# Designing a nanobody against maize PYRD

The target is PYRD, a chloroplast riboflavin biosynthesis protein from Zea mays. The site considered here lies toward its N-terminus, where helices, loops and a stretch of strand present a mixture of charged, polar and nonpolar side chains.

Target sequence: PRLAAGALSGRCQAQAAGDLDDAHYMRRCVELARKAAGHTSPNPMVGCVIVRDGRVVGEGFHPKAGQPHAEVFALRDAGNLAENATAYVSLEPCNHYGRTPPCTEALINAKVKEVVVGMTDPNPIVASKGIEKLQGAGISVRVGVEEALCRKLNEAYIHRMLTGKAFATLRATLSMNGIITNQIGKGADQSGGYYSQLMKEYDGVIISSDLAKMSALPLSREAGTNQPLCIIIAQGESSRLHIPSLSQEHASRAIVLADSPVTVEPAGVEVAVFRQIDLESILQLLAQRGLCSVLVDFREAGESFASLLNDFQEDKLVQKVVVEVLPFWLASDGLSNLAFGGSQSFPLKNLELRDVNGSVLLEGYV

Starting nanobody, 122 residues: EVQLVESGGGLVQPGRSLTLSCAASGFTFSEYSYGWYRQAPGKQRELVAAINSGSTLYADSVKGRFTISRDNAKNSIYLQMNSLRPEDTALYYCATKGYYYGSGKYTPLDYWGQGTQVTVSS

A model of the two together, with the target as the first chain:
Amino acid sequence: PRLAAGALSGRCQAQAAGDLDDAHYMRRCVELARKAAGHTSPNPMVGCVIVRDGRVVGEGFHPKAGQPHAEVFALRDAGNLAENATAYVSLEPCNHYGRTPPCTEALINAKVKEVVVGMTDPNPIVASKGIEKLQGAGISVRVGVEEALCRKLNEAYIHRMLTGKAFATLRATLSMNGIITNQIGKGADQSGGYYSQLMKEYDGVIISSDLAKMSALPLSREAGTNQPLCIIIAQGESSRLHIPSLSQEHASRAIVLADSPVTVEPAGVEVAVFRQIDLESILQLLAQRGLCSVLVDFREAGESFASLLNDFQEDKLVQKVVVEVLPFWLASDGLSNLAFGGSQSFPLKNLELRDVNGSVLLEGYV
Amino acid sequence: EVQLVESGGGLVQPGRSLTLSCAASGFTFSEYSYGWYRQAPGKQRELVAAINSGSTLYADSVKGRFTISRDNAKNSIYLQMNSLRPEDTALYYCATKGYYYGSGKYTPLDYWGQGTQVTVSS
């Protein structure tokens, strides 16, 4: 079998083994859900694992909107082995009819003994409805296993649902001595690199018009990826904008947001003209168009583009910051490229750090 | 129409072996999981062994003695029962249980054969 024998040998002697096993199986649910990264928006990513007698007997994840939920795939995989099993699911099972039957009914019909839920549904109108349905059918339900991990998995979905705005991450690159630079790390935009992975995970990427004129538009090099919508900010732009890396055939990959009329080459690229462009309006517009997550890629940024980020913490417009520190010390006249603007100071939360091909990648929450 | 037909039961002495067979028809065999269940006189029906596309499962009472297998080309499921004991005496059922999703609907599966009697006695 594909799931390698031997891991379940011997009797379990530990008194708390069930709690450790719960976390293990829920982390597997998250792992499965991530296989659909970049494909489910505006739906959340969900994974499900069916466990019987200490063995995984079925697995599933939600592959994209309009397809069955994770629980249905896991139950189909488990078949006869689902009866009296424990079902682990990263998000509260749905209890409403849509294009597919409710997951609560599928779990009840399979006669699972117990459901372990990573997090309740973040929508307060429907929160706990799935749990209550299962409990009413005599199924034991436990909630909150690996809840923080499950919430992080769907942080963009949760944010859009609660605020009506897209979840925004600011990405920037610094030299070792703290100078903002336009480079990205060696290999970061290749398959397996962190930048390529970000392009897979985000529904849209916001870039300056200068970047669009000078470079290929951001894209993921991961296999099977839906590419992010490229949102090009054209402030103070001349009457013409040429995007050399974009063919007319792929014009729908980009939208230009401008503060004055502009003719875009290639033809067919959508242009929206605003009297004033600000980040809040952009994030709200993108959410209305179905985007849950956007990356603000701070490269080739002039003063106009940088001004979008003034007071981003105070206005709660950016939730996450990703900074790549390159292994270079750049010459400086002391003040160049050191500020994003604004007058506030604040700590970042939940800072994480990793080595990415000789650079350091720092992530933190605003 | 889904049908499951068991065969291979009989009277056998303790310590000997039997192979039970279950022929399935009326559906796409490879997409489903299958289980062998047994019911001894005066007892509740219990799962003996189950198989899906990647895993097998055995009741503790039969581990090491019974082996479940499937042959997709013959649409058949087998239970090899070795080292039989008198407590293995029961009516043995083949079943397919689970969940099928197609055409925008889910369909619970709960199909059973008629059973085949296994009697272990001297």

Every structure and every change in binding described here is computed, not measured. Residues are numbered sequentially along each chain, without an antibody numbering scheme. Each trial edits the working design, meaning the best binder so far.

## Trial 1: Y100R and Y101W

Q: Do Y100R and Y101W, both in the binder's CDR3 loop, improve predicted affinity?

A: No, predicted affinity stays equally poor. The edits exchange neighboring tyrosines for a positive charge and a larger aromatic ring. Neither version settles reliably on the target, so the starting sequence remains the working design.

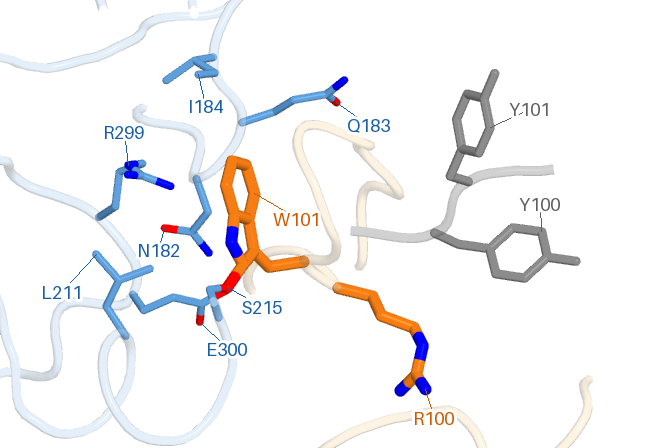
Y100R and Y101W (old side chains gray, new orange) with target N182, Q183, I184, L211, S215, R299 and E300 (blue), the old binder overlaid on the new pose. In every panel, a dashed line is a polar contact in that particular model; the description keeps to bonds found in a majority of the models.

## Trial 2: Y99D and Y101Q

Q: Is the Y99D and Y101Q variant predicted to bind more tightly or more loosely than the working design?

A: Neither; it is predicted to bind just as poorly. Replacing these CDR3 rings with an acid and an amide makes the loop more polar but leaves its placement uncertain. Both edits are dropped.

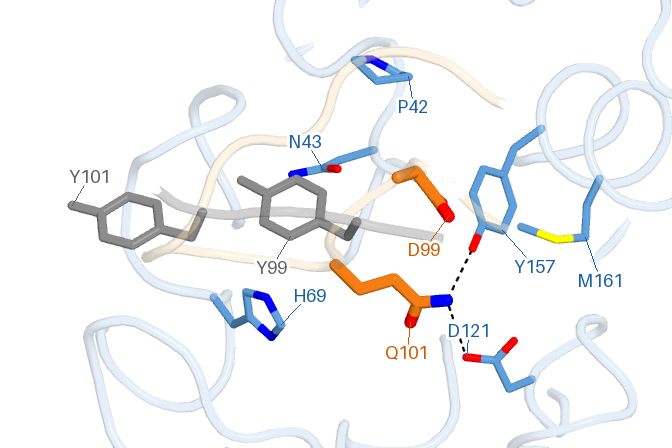
Y99D and Y101Q with target P42, N43, H69, D121, Y157 and M161, the old binder overlaid on the new pose.

## Trial 3: G98P and Y100R

Q: Are G98P and Y100R likely to reinforce the modelled interaction?

A: No, it is predicted to remain equally poor. Proline restricts the CDR3 backbone and arginine adds charge, yet no dependable interface appears. The working design is unchanged.

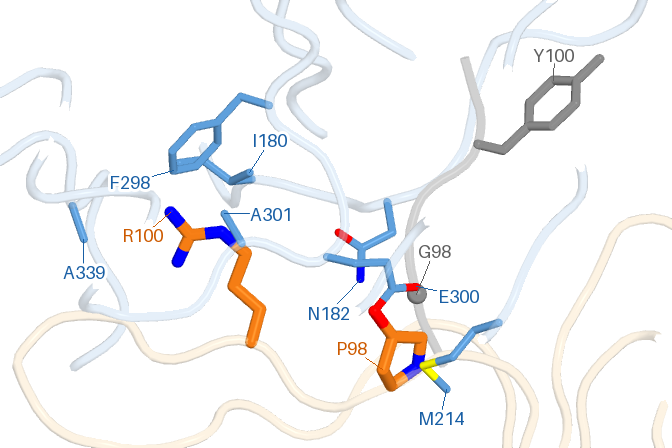
G98P and Y100R with target I180, N182, M214, F298, E300, A301 and A339, the old binder overlaid on the new pose.

## Trial 4: Y100S and T107Y

Q: With Y100S and T107Y, is the binder expected to hold onto the target as well as before?

A: Yes, but the predicted hold is just as poor. CDR3 loses a ring at one position and gains one at another, still without a clear docking position. Neither edit is kept.

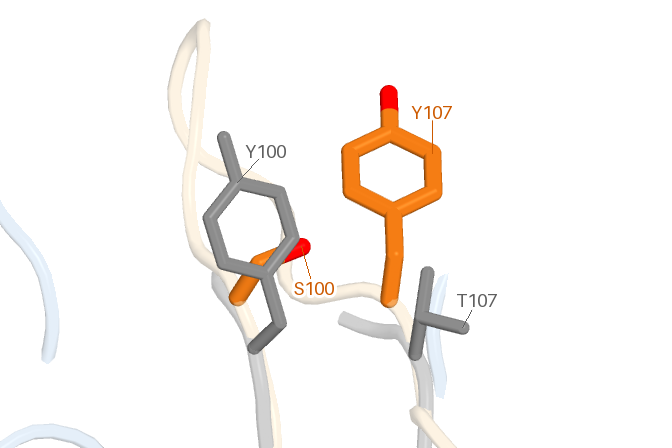
Y100S and T107Y, with no target residue close enough to draw.

## Trial 5: S53R and Y100T

Q: Do S53R in CDR2 and Y100T in CDR3 improve predicted affinity?

A: Yes, predicted affinity improves greatly, and both edits enter the working design. The binder now takes up a defined position, although its R53 has no consistent partner and its T100 only grazes target R76. These contacts do not explain the gain. Removing a bulky tyrosine may let CDR3 fit, or arginine may suit the nearby acidic target D77, but the effects cannot be separated.

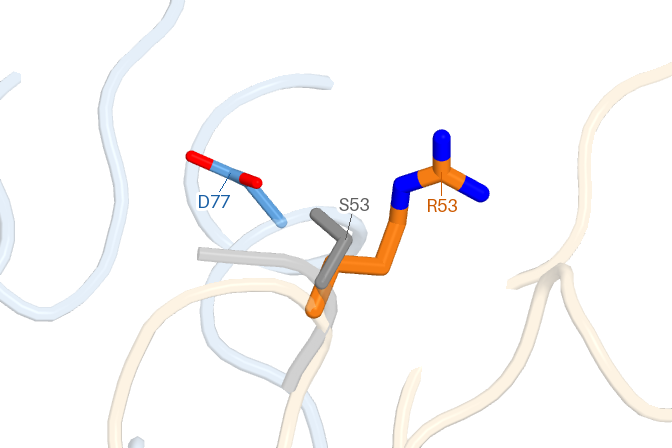
S53R with target D77.

## Trial 6: Y34M, R53S and T100Y

Q: Is the variant carrying Y34M, R53S and T100Y predicted to bind more tightly or more loosely?

A: Far more loosely, by prediction, and the edits are discarded. Beforehand, binder Y34 in CDR1 hydrogen-bonds through its backbone to target N80; afterward, the binder has no reliable placement. Methionine could offer the same backbone bond, so undoing the previous trial's edits is a plausible cause, though Y34M may contribute.

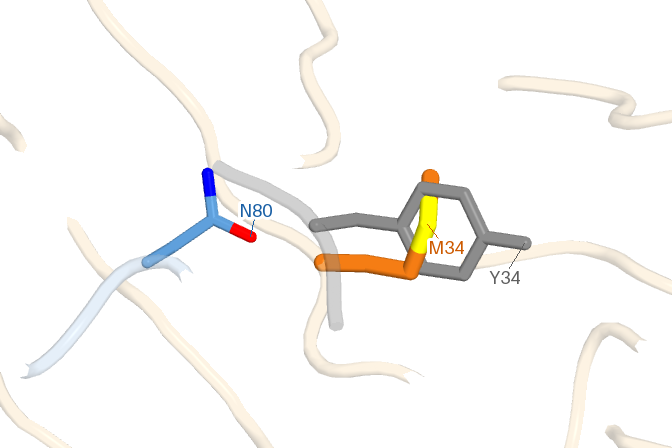
Y34M with target N80.

## Trial 7: N52R and R53S

Q: Are the CDR2 edits N52R and R53S likely to reinforce the modelled interaction?

A: No, they are predicted to undermine it severely. Binder N52 hydrogen-bonds to the backbone of target V57, D77 and A78 and rests against target L81. With the edits, the defined interface disappears. A long arginine probably cannot reproduce the close bonding of a short amide, although losing binder R53 may also matter. The working design keeps N52 and R53.

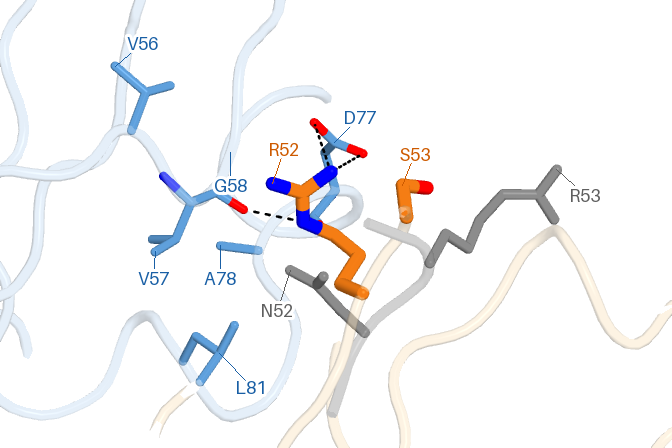
N52R and R53S with target V56, V57, G58, D77, A78 and L81.

## Trial 8: T56E and K97Q

Q: With T56E in CDR2 and K97Q in CDR3, is the binder expected to hold on as well as before?

A: No, its predicted hold is much weaker. In the working design, the backbone of T56 bonds to target R55. Binder K97 lies against target N80, bonds to it through the backbone and forms a salt bridge with target E83.

The variant has no trustworthy pose. Neutral glutamine cannot keep the salt bridge, and both edits make the binder more negative near an acidic patch. Either effect could be responsible, and both edits are dropped.

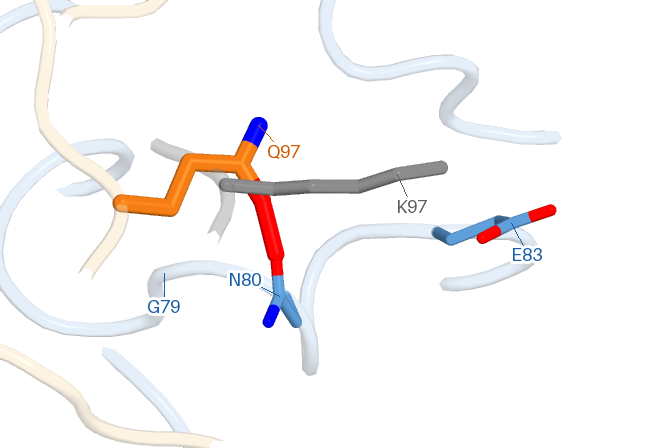
K97Q with target G79, N80 and E83.

## Trial 9: L57F, Y101I and G102T

Q: Do L57F in CDR2, plus Y101I and G102T in CDR3, improve predicted affinity?

A: Yes, predicted affinity improves, and all three join the working design. Binder Y101 lies against target P68 and F73; I101 keeps those partners and adds target V72 and R76. Its branched, nonpolar side chain may fit this largely hydrophobic patch more closely.

Binder F57 meets target R52 and L81, just as leucine does, while binder position 102 has no lasting contact before or after. Elsewhere, binder K105 now reaches target T100, and binder Y106 reaches target A106. Better CDR3 packing is a reasonable inference, but no single edit is isolated.

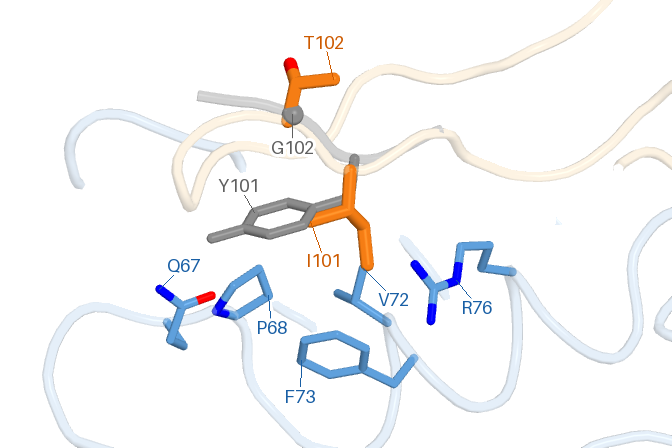
Y101I and G102T with target Q67, P68, V72, F73 and R76.

## Trial 10: T96L and P108Y

Q: Are the CDR3 edits T96L and P108Y likely to reinforce the modelled interaction?

A: No, they are predicted to weaken it greatly, and neither is kept. Binder position 96 only brushes target N80 in both versions. Binder P108 has no regular partner, whereas Y108 lies against target N109 and A110 and bonds to the backbone of that N109. Binder Y37 and L47 also gain contact with target N80 and L81, respectively.

However, binder S33 loses its packing against target G79 and N80 and its hydrogen bond to the latter. Binder R53 also comes near target R76, another positive charge. These costs may outweigh the added contacts.

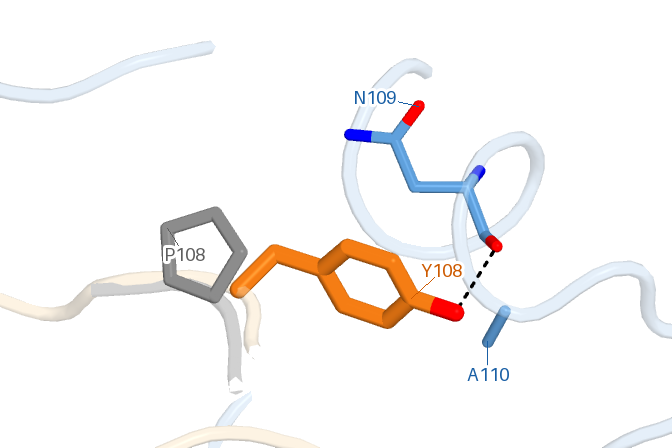
P108Y with target N109 and A110.

## Trial 11: R53K and G104T

Q: Is the modelled interaction likely to be reinforced by R53K in CDR2 and G104T in CDR3?

A: No, it is predicted to stay about the same. Binder R53 at this stage forms a salt bridge with target D77, which K53 does not maintain. Binder G104 skims target G66, Q67 and P68, while T104 sits against G66. Binder Y106 also loses its bond to the backbone of target P102. Gains and losses may cancel, or each may matter little. The working design stands.

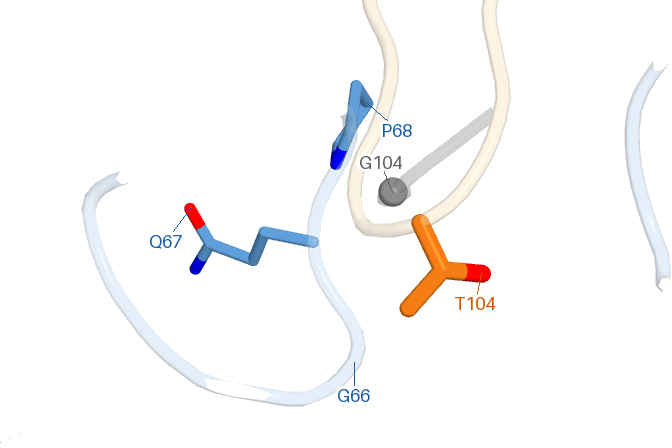
G104T with target G66, Q67 and P68.

## Trial 12: G35K and K105H

Q: With G35K in CDR1 and K105H in CDR3, is the binder expected to hold on as well as before?

A: No, it is predicted to hold on far less well. Binder G35 lightly touches target N80, and binder K105 leans on target T100; the variant finds no convincing position. Lysine may be too large for the space glycine occupies, though K105H could share responsibility. Both edits are dropped.

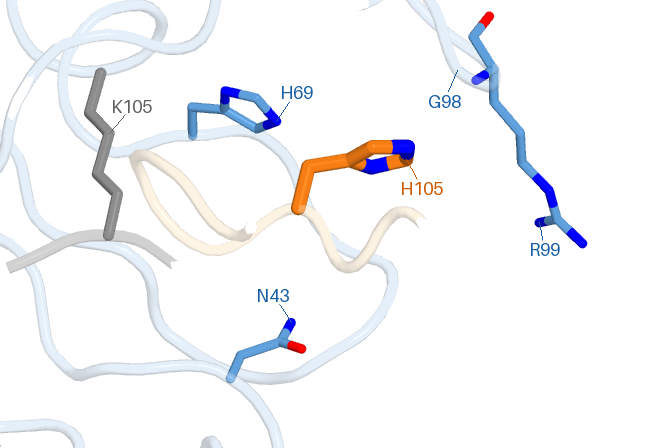
K105H with target N43, H69, G98 and R99, the old binder overlaid on the new pose.

## Trial 13: F57L

Q: Does F57L, restoring the original CDR2 leucine, improve predicted affinity?

A: Yes, predicted affinity improves, and the working design takes L57. Both side chains contact target R52 and L81, but with leucine, binder K97 regains its salt bridge to target E83. The smaller side chain may let the binder seat better. This suggests that the gain in trial 9 comes from one or both CDR3 edits, despite L57F.

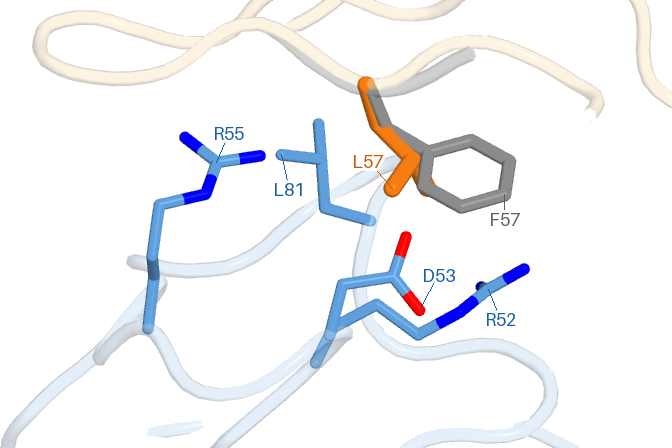
F57L with target R52, D53, R55 and L81.

## Trial 14: G35Q

Q: Is the CDR1 variant G35Q predicted to bind more tightly or more loosely than the working design?

A: Much more loosely, by prediction, so glycine stays. Binder G35 makes only glancing contact with target N80, yet glutamine alone leaves the complex without a reliable arrangement. Neutral glutamine here and charged lysine in trial 12 both accompany large losses, suggesting a need for space or for glycine's backbone flexibility.

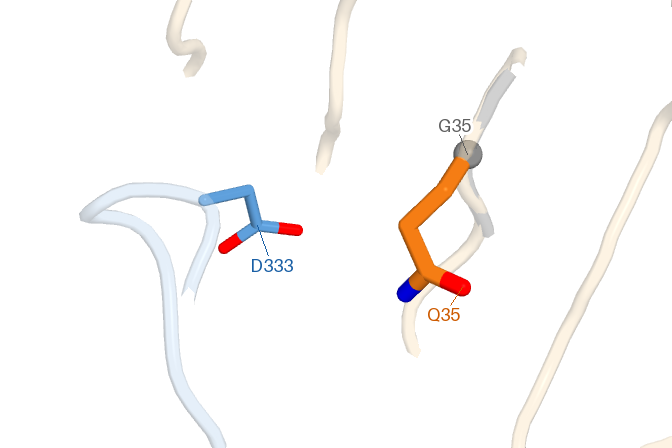
G35Q with target D333, the old binder overlaid on the new pose.

## The resulting design

The best design comes from trial 13. It carries S53R, Y100T, Y101I and G102T, has a confidently modelled interface and is predicted to bind far better than the start.

Final sequence: EVQLVESGGGLVQPGRSLTLSCAASGFTFSEYSYGWYRQAPGKQRELVAAINRGSTLYADSVKGRFTISRDNAKNSIYLQMNSLRPEDTALYYCATKGYTITSGKYTPLDYWGQGTQVTVSS

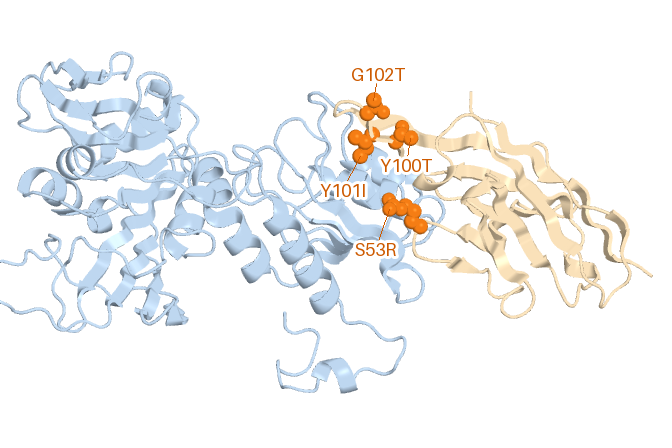
The whole final complex, with the target pale blue, the binder pale orange and side chains that differ from the start as orange spheres.

## What this target wants from a binder

The predictions favor a binder that surrounds target N80 and L81. Binder S33 and Y37 hydrogen-bond to N80, as do the backbones of binder Y34, A95 and K97, while the small binder A50 lies against both target residues. Nearby, the favored binder has a short amide at 52 to bond with the target backbone, leucine rather than phenylalanine at 57, and a positive lysine at 97 facing target E83. The backbone of binder T56 engages target R55.

In CDR3, the predictions favor nonpolar and aromatic packing. Binder I101 covers target P68, V72, F73 and R76. Binder Y99 meets target L75, R76 and A106, and binder Y106 meets target V72, T100, P101 and A106, with both tyrosines also bonding to the target backbone. A positive residue at binder position 53 together with threonine at 100 is favored too, although their separate roles are unresolved.

The predictions argue against enlarging binder G35. Less certainly, because those edits come in combination, they also disfavor lengthening binder N52, neutralizing binder K97, or gaining peripheral contacts at the expense of those between binder S33 and target N80.